The target was a flavodoxin-like domain-containing protein from Actinomycetes. Its binding site ran along the face of a helix, through a glycine-containing loop and onto the adjoining strand, with a second helix at its border.

Target sequence: MKTVAIIYHSSTGNVHQMALAAHTHAEQLGHGVLSTRLPELDDPDATVAAHRKALGDLEAADAVLWGTPGRYGAMSGPMKHFLDQTLPLHQRGALADKYMSTFVSTASNHGGQESTILAFNNVLYHWGAIIVPAGAAGEAQAMPLNGNPYGVSSVSKAQPDAVPTENLEAMKFLVERLLTLVPGE

The starting binder was a helical miniprotein of 89 residues: MRRRSSDDDFVLSEEDLKELAEFSVESYRNSEEGEEKFKKFLESLGLDPELIDKYFAALDAGDKDAAVEYYIELKKAYDEIKLEEARRR

Co-folded model of the target and the binder:
Amino acid sequence: MKTVAIIYHSSTGNVHQMALAAHTHAEQLGHGVLSTRLPELDDPDATVAAHRKALGDLEAADAVLWGTPGRYGAMSGPMKHFLDQTLPLHQRGALADKYMSTFVSTASNHGGQESTILAFNNVLYHWGAIIVPAGAAGEAQAMPLNGNPYGVSSVSKAQPDAVPTENLEAMKFLVERLLTLVPGE
Amino acid sequence: MRRRSSDDDFVLSEEDLKELAEFSVESYRNSEEGEEKFKKFLESLGLDPELIDKYFAALDAGDKDAAVEYYIELKKAYDEIKLEEARRR
């Protein structure tokens, strides 16, 4: 039995839907889940509370699943703002060798899903995290709307709550793969 | 309004928790193996056996509204256990 932290920012609800699929699937596998949805930056009290929870989750979990909308091929401002708070965890070695994967939602087909995941990985490299890619093999990744090998992505076409079922199947695959790879009994 | 640092750190918002519960209830109805694994997980945490039985009975009866309410109670109890574990560290 392992614990995954799911730490994400969702503006229109699509990243949130992806996070829910991972959360429920990890519970169905018999694992613990610690979830934090990062708020918009215009609510500083909510931001402080969410950061405190997410820092605790990040330190306590065996694995981490990161979710962000794509913004010009990079993570969102709220996600970057949270990541800027992790220096004390990094300095005490709490993030090194921790297993991590990333998922993204964008508005358009060429919205930078893959580039956002690759840019996110720069943070993971500096922590010395173990990056778990989705890969391009397996039944879920062979579905027509899937196949992003860097992580899982969806395209909302600017519609809220518009995550296709195939992308949700890929989220289940990703969290299961992530948790299977974490060492332990 | 004033923030409660310890209580707020370990729970989703009420709206997010309800969405999670609705998604979870729908997902479990589609996975008999997943239901058994989740039941064993809840039992391993030492949660109230009567509450666990009520949740799975509501699922078996197809009573989605009752199942959602019981899931929320179970999830809050689970989160409190994780909060207590974190405080012992």
């Amino acid at each position: 039995m392992k614990t995954v932290a799911i730490i994400y920012h969702s503006s229109t609800g699509n990243v949130h839907q992806m996070a829910l699929a991972a959360h429920t699937h990890a519970e169905q596998l018999g694992h613990g889940v610690l979830s934090t949805r990062l708020p918009e930056l215009d609510d500083p009290d909510a931001t402080v509370a969410a950061h405190r929870k997410a820092l605790g989750d990040l330190e306590a979990a065996d694995a981490v699943l990161w979710g962000t909308p794509g913004r010009y091929g990079a993570m969102s401002g709220p996600m970057k703002h949270f990541l800027d708070q992790t220096l004390p965890l990094h300095q005490r070695g709490a993030l090194a060798d921790k297993y991590m994967s990333t998922f993204v939602s964008t508005a358009s087909n060429h919205g930078g899903q893959e580039s956002t995941i690759l840019a996110f990985n720069n943070v993971l490299y500096h922590w010395g995290a173990i990056i778990v890619p989705a890969g391009a093999a397996g039944e879920a990744q062979a579905m027509p709307l899937n196949g992003n090998p860097y992580g899982v992505s969806s395209v909302s076409k600017a519609q809220p709550d518009a995550v296709p079922t195939e992308n949700l199947e890929a989220m289940k695959f990703l969290v299961e793969r992530l948790l299977t790879l974490v060492p332990g009994e | 309004m004033r923030r409660r640092s310890s209580d707020d750190d370990f729970v989703l918002s009420e709206e997010d928790l309800k969405e999670l519960a609705e998604f979870s209830v729908e997902s479990y109805r589609n996975s008999e193996e997943g239901e058994e694994k989740f039941k064993k997980f809840l039992e391993s945490l030492g949660l109230d056996p009567e509450l666990i039985d009520k949740y799975f009975a509501a699922l078996d009866a197809g009573d989605k509204d009752a199942a959602v309410e019981y899931y929320i109670e179970l999830k809050k109890a689970y989160d409190e256990i994780k909060l207590e574990e974190a405080r012992r560290r």

Every structure and every effect on binding described here was predicted by computer, and none was measured.

At the start, the binder's first helix lay against the target helix carrying His16, His23 and Glu27. Its second helix covered the target loop around Gly30, and its fourth reached the target strand at Val33. Each candidate was made from the best design so far, the incumbent, and compared with it.

The first candidate changed binder Lys75 to Tyr and Tyr78 to Leu, both in the fourth helix. Lys75 had formed a salt bridge with target Glu27 and a hydrogen bond to His23, Tyr78 had rested on target Gly32, and both had hydrogen-bonded to the target backbone at Val33. The pair made for a worse predicted binder and was set aside. No reliable bound structure emerged. Lost polar contacts were a plausible cause, though neither substitution could be blamed alone.

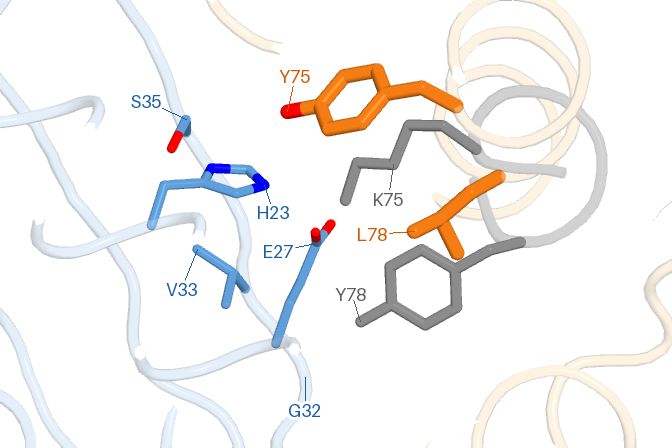
Lys75 to Tyr and Tyr78 to Leu near target His23, Glu27 and Val33, with old side chains gray, new ones orange and target residues blue. In every panel, a dashed line is a polar contact in that particular model; the text follows the consensus of the predictions, so the two can differ.

Asp16 to Ser altered a first-helix residue that had lain against target His16 and formed a salt bridge with Arg37. The predicted affinity trailed that of the incumbent by a wide margin. The candidate could not be placed on the target with confidence. Serine is shorter and uncharged, so the result suggested that the pairing with arginine was an important anchor.

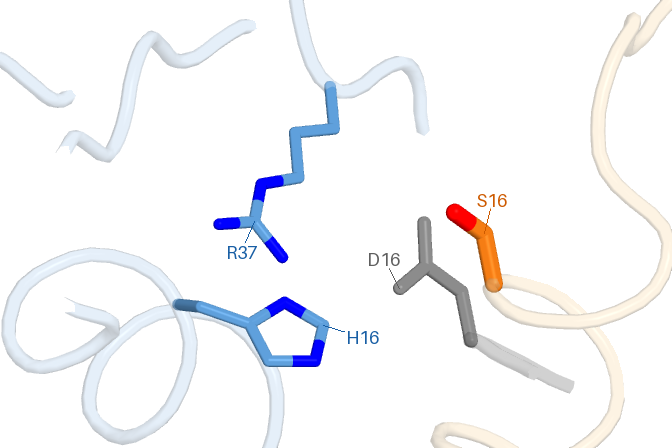
Asp16 to Ser, with target His16 and Arg37.

The next candidate combined Asp9 to Phe, in the binder's leading loop, with Arg29 to Ala, in its first helix. Asp9 had only grazed target Arg52 and Lys53, and Arg29 had made no lasting contact. With these substitutions, modelled binding was essentially unchanged, and neither was kept. The phenylalanine grazed the same residues and the alanine stayed clear, so both positions appeared peripheral.

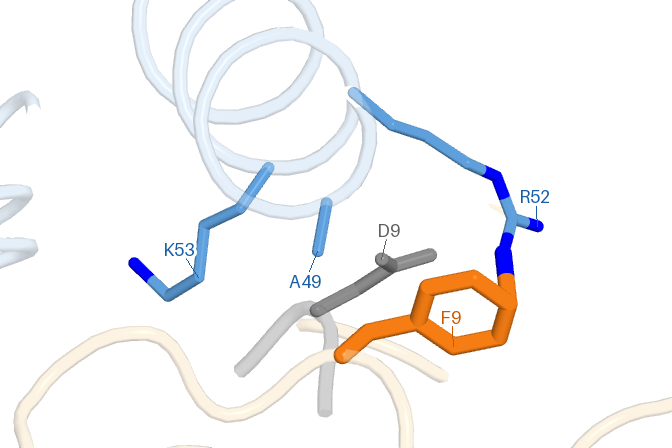
Asp9 to Phe, with target Ala49, Arg52 and Lys53.

Phe10 to Val, in the leading loop, came with Glu19 to Asp, in the first helix. Phe10 had brushed target Lys53, and Glu19 had hydrogen-bonded to target His16. Together they made for a better predicted binder, which became the incumbent. Val10 had no persistent contact, while Asp19 kept the hydrogen bond and also pressed against the histidine; binder Tyr28 lost touch with target Gln28. The shorter acid may have fitted the histidine more snugly, but its share of the gain was not isolated.

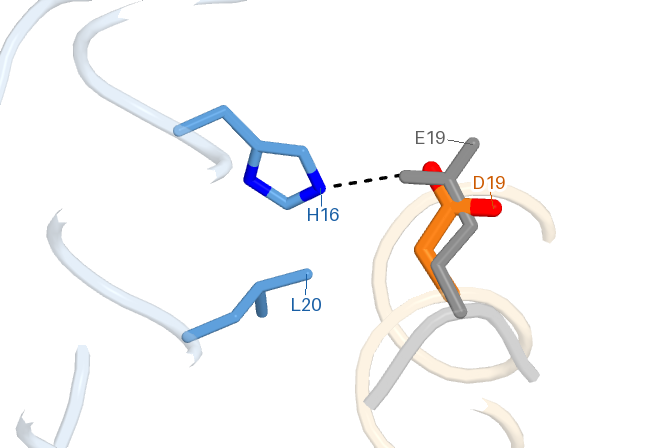
Glu19 to Asp, with target His16 and Leu20.

Arg89 to His changed the binder's C-terminal residue, which had scarcely reached target Glu59. The computed affinity roughly equalled that of the incumbent, which stayed in place. The histidine found no steady partner. A loose approach between opposite charges at an exposed chain end had probably been worth little.

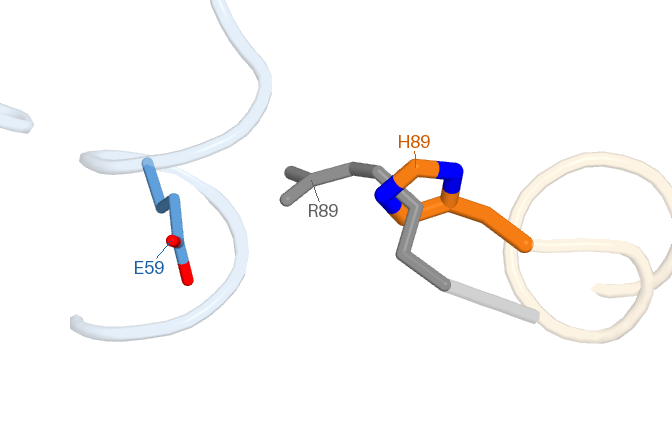
Arg89 to His, with target Glu59.

Another candidate joined Leu20 to Ala, in the first helix, with Phe41 to Tyr, in the second. Binder Leu20 had nestled against target Leu20 and His23, while Phe41 had covered target Met1, Gly30 and His31. When the pair was introduced, predicted binding was greatly weakened. There was no dependable complex to inspect. Alanine could have left a hollow in the nonpolar contact, or the added hydroxyl could have fitted poorly; this candidate alone could not distinguish the two.

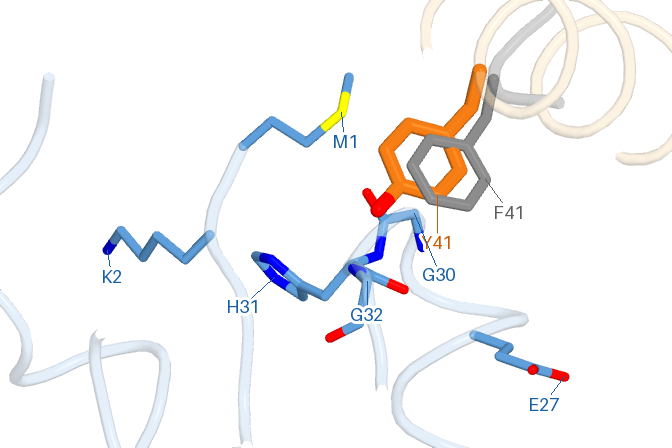
Phe41 to Tyr, with the variant laid onto the earlier design's pose beside target Met1, Gly30 and His31.

Val11 to Gly removed a leading-loop side chain that had leaned on target Ser35 and Lys53. The substitution made for a better binder in the prediction and was carried forward. Gly11 formed a main-chain hydrogen bond with the backbone of target Arg37, although binder Phe23 lost a contact with target Leu168 and binder Lys75 its hydrogen bond to target His23. Glycine's conformational freedom probably allowed the loop to settle alongside the target strand.

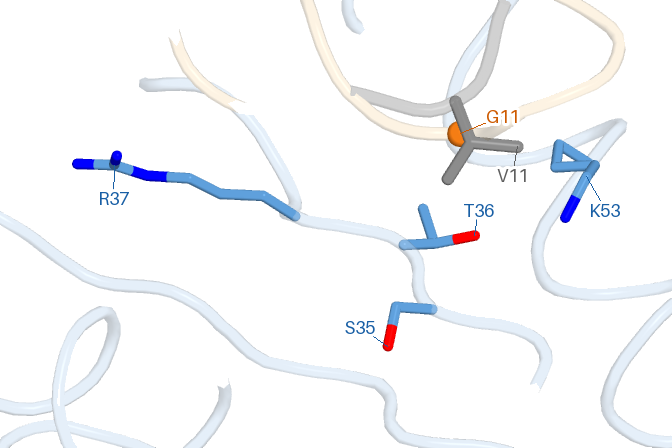
Val11 to Gly, with target Ser35, Thr36, Arg37 and Lys53.

Leu12 to Gln affected the neighbouring loop residue, which had sat against target Tyr8, Ser35, Thr36 and Arg37. The expected affinity fell below that of the incumbent. Gln12 only skimmed Arg37 and the binder shifted, losing the Gly11 backbone bond along with the packing of its Asp16 against target Arg37 and its Tyr71 against target Glu27. The nonpolar leucine seemed to have pinned the loop in a way that a water-seeking amide could not.

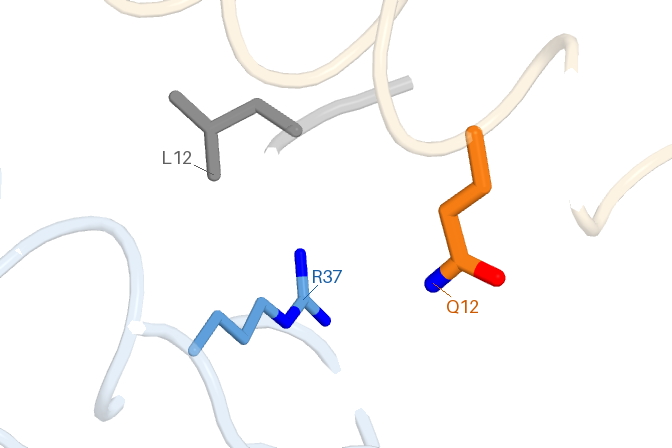
Leu12 to Gln beside target Arg37, with the old binder laid onto the new pose.

In the second helix, Phe38 to Glu was paired with Phe41 to Tyr. Phe38 had touched target Glu27, and Phe41 had lain over target Met1, Gly30 and Gly32. Predicted binding was left much as it was, and the incumbent stood. Glu38 made no sustained contact, while Tyr41 still met Met1 and Gly30. Since tyrosine was tolerated here, the earlier large loss more likely arose from Leu20 to Ala, although the surrounding sequences differed.

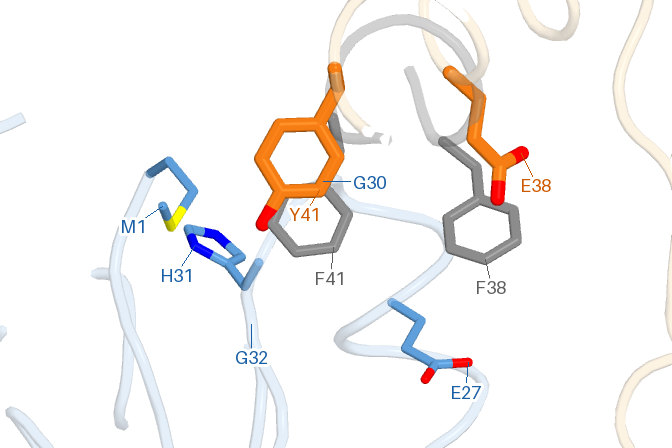
Phe38 to Glu and Phe41 to Tyr, with target Met1, Glu27, Gly30 and Gly32.

Phe38 to Trp was then tried with Lys82 to Phe, in the fourth helix. The old side chains had rested on target Glu27 and Leu34, respectively. The two larger residues made for a binder of about the same predicted strength and were not retained. Trp38 extended to target Gln28, and Phe82 added target Met1, Thr3 and Gly32. The broader contact brought no evident benefit, for reasons the structure did not reveal.

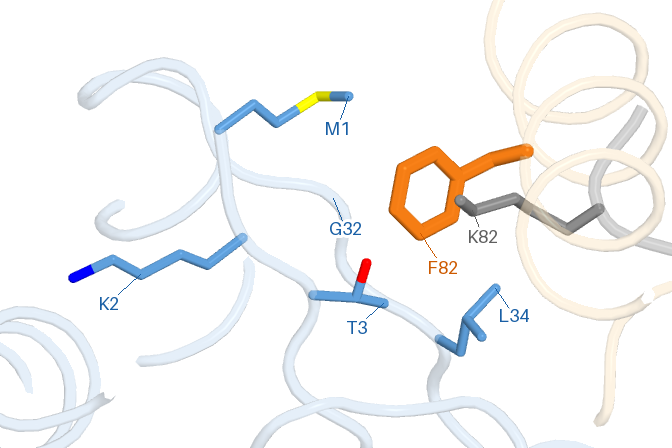
Lys82 to Phe, with target Met1, Thr3, Gly32 and Leu34.

Asp19 to Pro replaced the first-helix acid that had hydrogen-bonded to target His16. The modelled affinity lagged far behind that of the incumbent. No trustworthy binding arrangement was found. Proline cannot supply that side-chain bond and, lacking a backbone amide hydrogen, may also have distorted a helix that carried much of the interface.

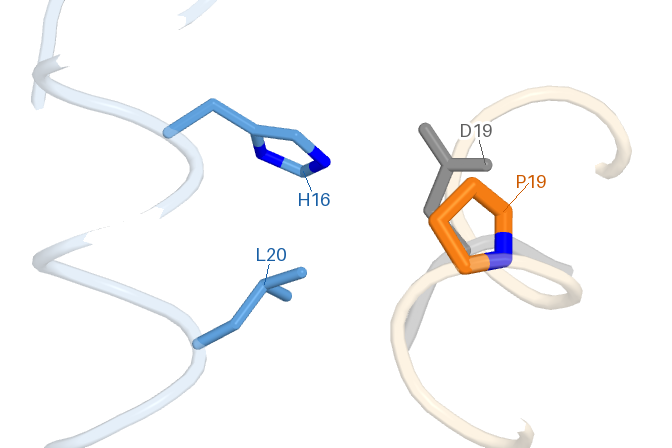
Asp19 to Pro, with target His16 and Leu20.

Lys75 to Leu altered a fourth-helix residue that had by then been lying against target His23 and hydrogen-bonding to the backbone of Val33. With leucine introduced, computed binding was weakened. The new side chain made only glancing contact with His23. It presumably lacked both the reach of lysine and the amino group needed to engage the strand.

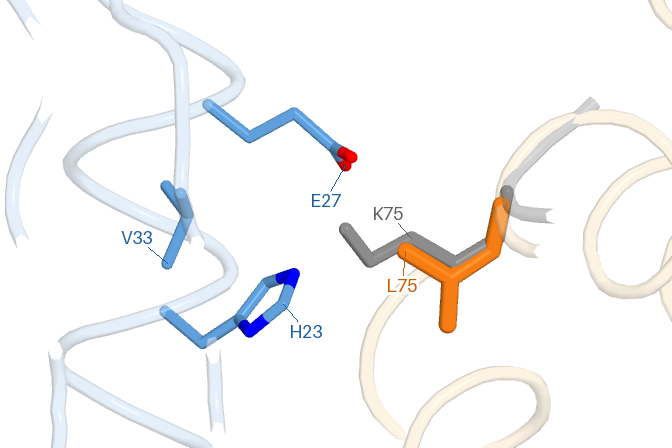
Lys75 to Leu, with target His23, Glu27 and Val33.

Phe23 to Tyr and Ser24 to His changed adjacent positions in the first helix. Phe23 had covered target Leu20, Ala21 and Thr24, whereas Ser24 had hardly reached Thr24. The pair made for a better predicted binder and passed into the incumbent. Tyr23 kept the same partners, His24 lay against target Glu27 and hydrogen-bonded to it, and binder Lys82 regained a hydrogen bond to target Thr3. The histidine's new bond offered a likely explanation, but neither substitution was tested separately.

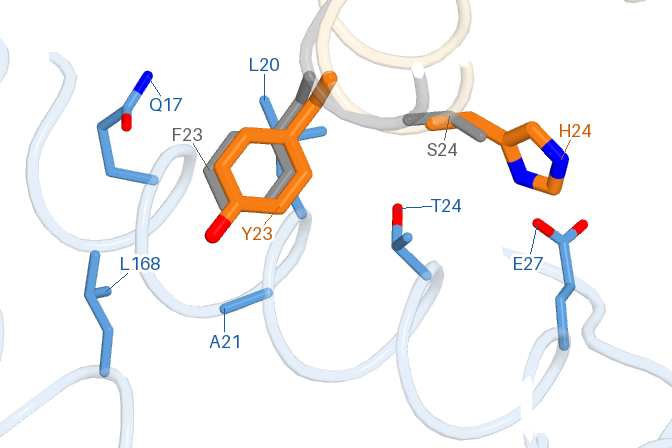
Phe23 to Tyr and Ser24 to His, with target Leu20, Ala21, Thr24 and Glu27.

Phe41 to Met exchanged the second-helix ring that had spanned target Met1, Gly30, His31 and Gly32. The predicted affinity exceeded that of the incumbent, and the substitution was kept. Met41 preserved all these contacts, and binder Leu45 now also reached target Met1. A flexible nonpolar chain may have followed the contour of this loop better than the rigid ring of phenylalanine or tyrosine.

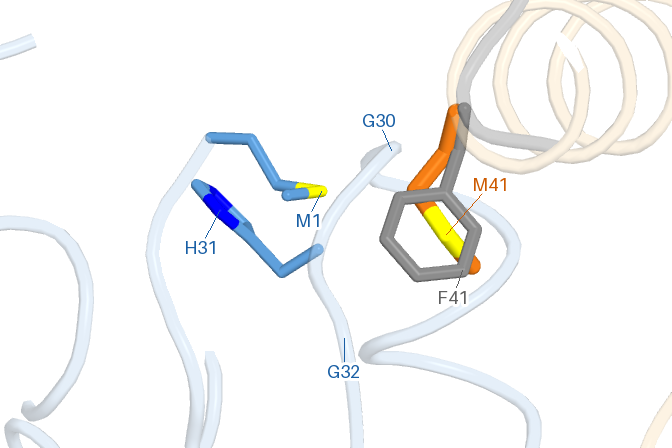
Phe41 to Met, with target Met1, Gly30, His31 and Gly32.

Leu20 to Tyr was combined with Lys75 to Met. Both old residues had touched target His23, with the leucine also meeting target Leu20 and the lysine bonding to the backbone of target Val33. Modelled binding remained essentially unchanged, and the pair was not adopted. Tyr20 added a hydrogen bond to target Tyr8 and contacts with His16 and Ser35, while Met75 touched only His23. Binder Leu12 and Tyr78 lost contact with target Tyr8 and Leu34, respectively, and binder Asp79 came near the like-charged target Asp57. Gains and losses may have cancelled.

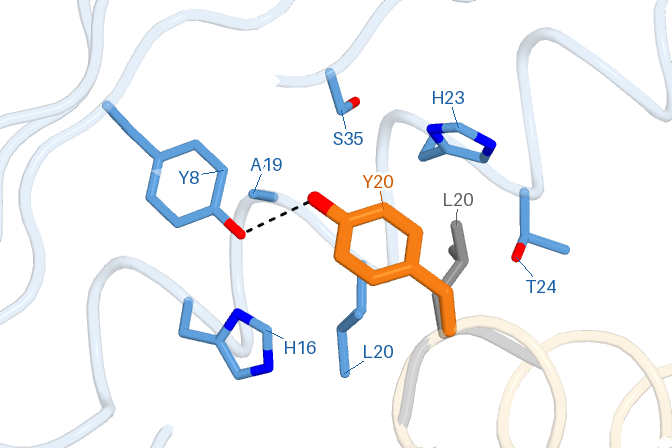
Leu20 to Tyr, with target Tyr8, His16, Leu20, His23 and Ser35.

Lys82 to Gln changed a fourth-helix residue that had hydrogen-bonded to target Thr3 and lain against both it and Leu34. The substitution made for a practically unchanged binder in the prediction and was left out. Gln82 kept the Thr3 bond, touched target Gly32 and Leu34, and bonded to the backbone of Val33. Binder Tyr78 gave up those latter contacts and bonded to target Glu27, while binder Leu83 reached target Leu34. The interactions seemed largely to have been redistributed.

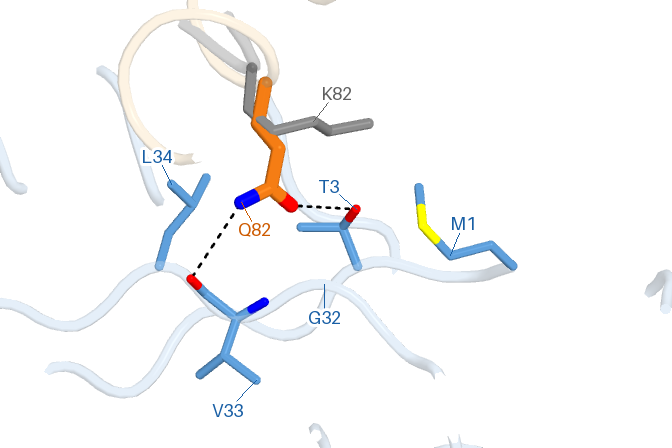
Lys82 to Gln, with target Thr3, Gly32, Val33 and Leu34.

The best design overall carried Phe10 to Val, Val11 to Gly, Glu19 to Asp, Phe23 to Tyr, Ser24 to His and Phe41 to Met. It was predicted to bind far better than the starting design, through a confidently modelled interface.

Final sequence: MRRRSSDDDVGLSEEDLKDLAEYHVESYRNSEEGEEKFKKMLESLGLDPELIDKYFAALDAGDKDAAVEYYIELKKAYDEIKLEEARRR

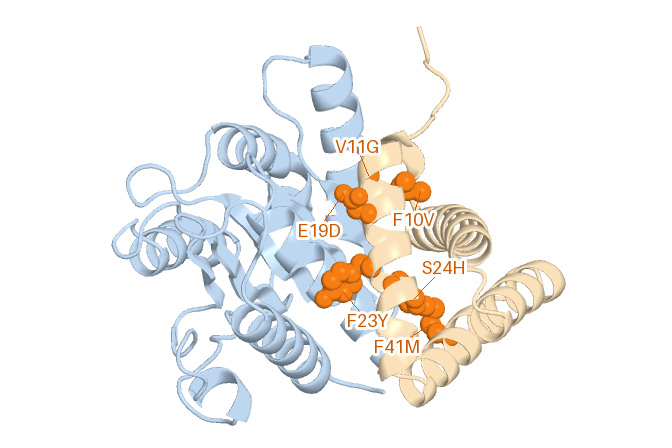
The whole final complex, with the target pale blue, the binder pale orange and the side chains that differ from the start as orange spheres.

Along the target helix, the predictions favored nonpolar bulk flanked by polar anchors. Binder Asp16 and Asp19 engaged target Arg37 and His16, a substantial side chain such as leucine filled binder position 20, and the binder pair Tyr23 and His24 supplied aromatic packing and a hydrogen bond to target Glu27. Along the target strand, they favored glycine at binder position 11 for backbone pairing, leucine at 12 for packing, and a long hydrogen-bond donor, lysine, at 75. Over the target's glycine-containing loop, flexible methionine was preferred at binder position 41.

The predictions disfavored removing the acid at binder position 16, placing proline at 19, making 12 polar, putting leucine at 75 and, less certainly, shrinking 20 to alanine. The substitutions tried at binder positions 9, 29, 38, 82 and 89 made little computed difference, even where they enlarged the contact.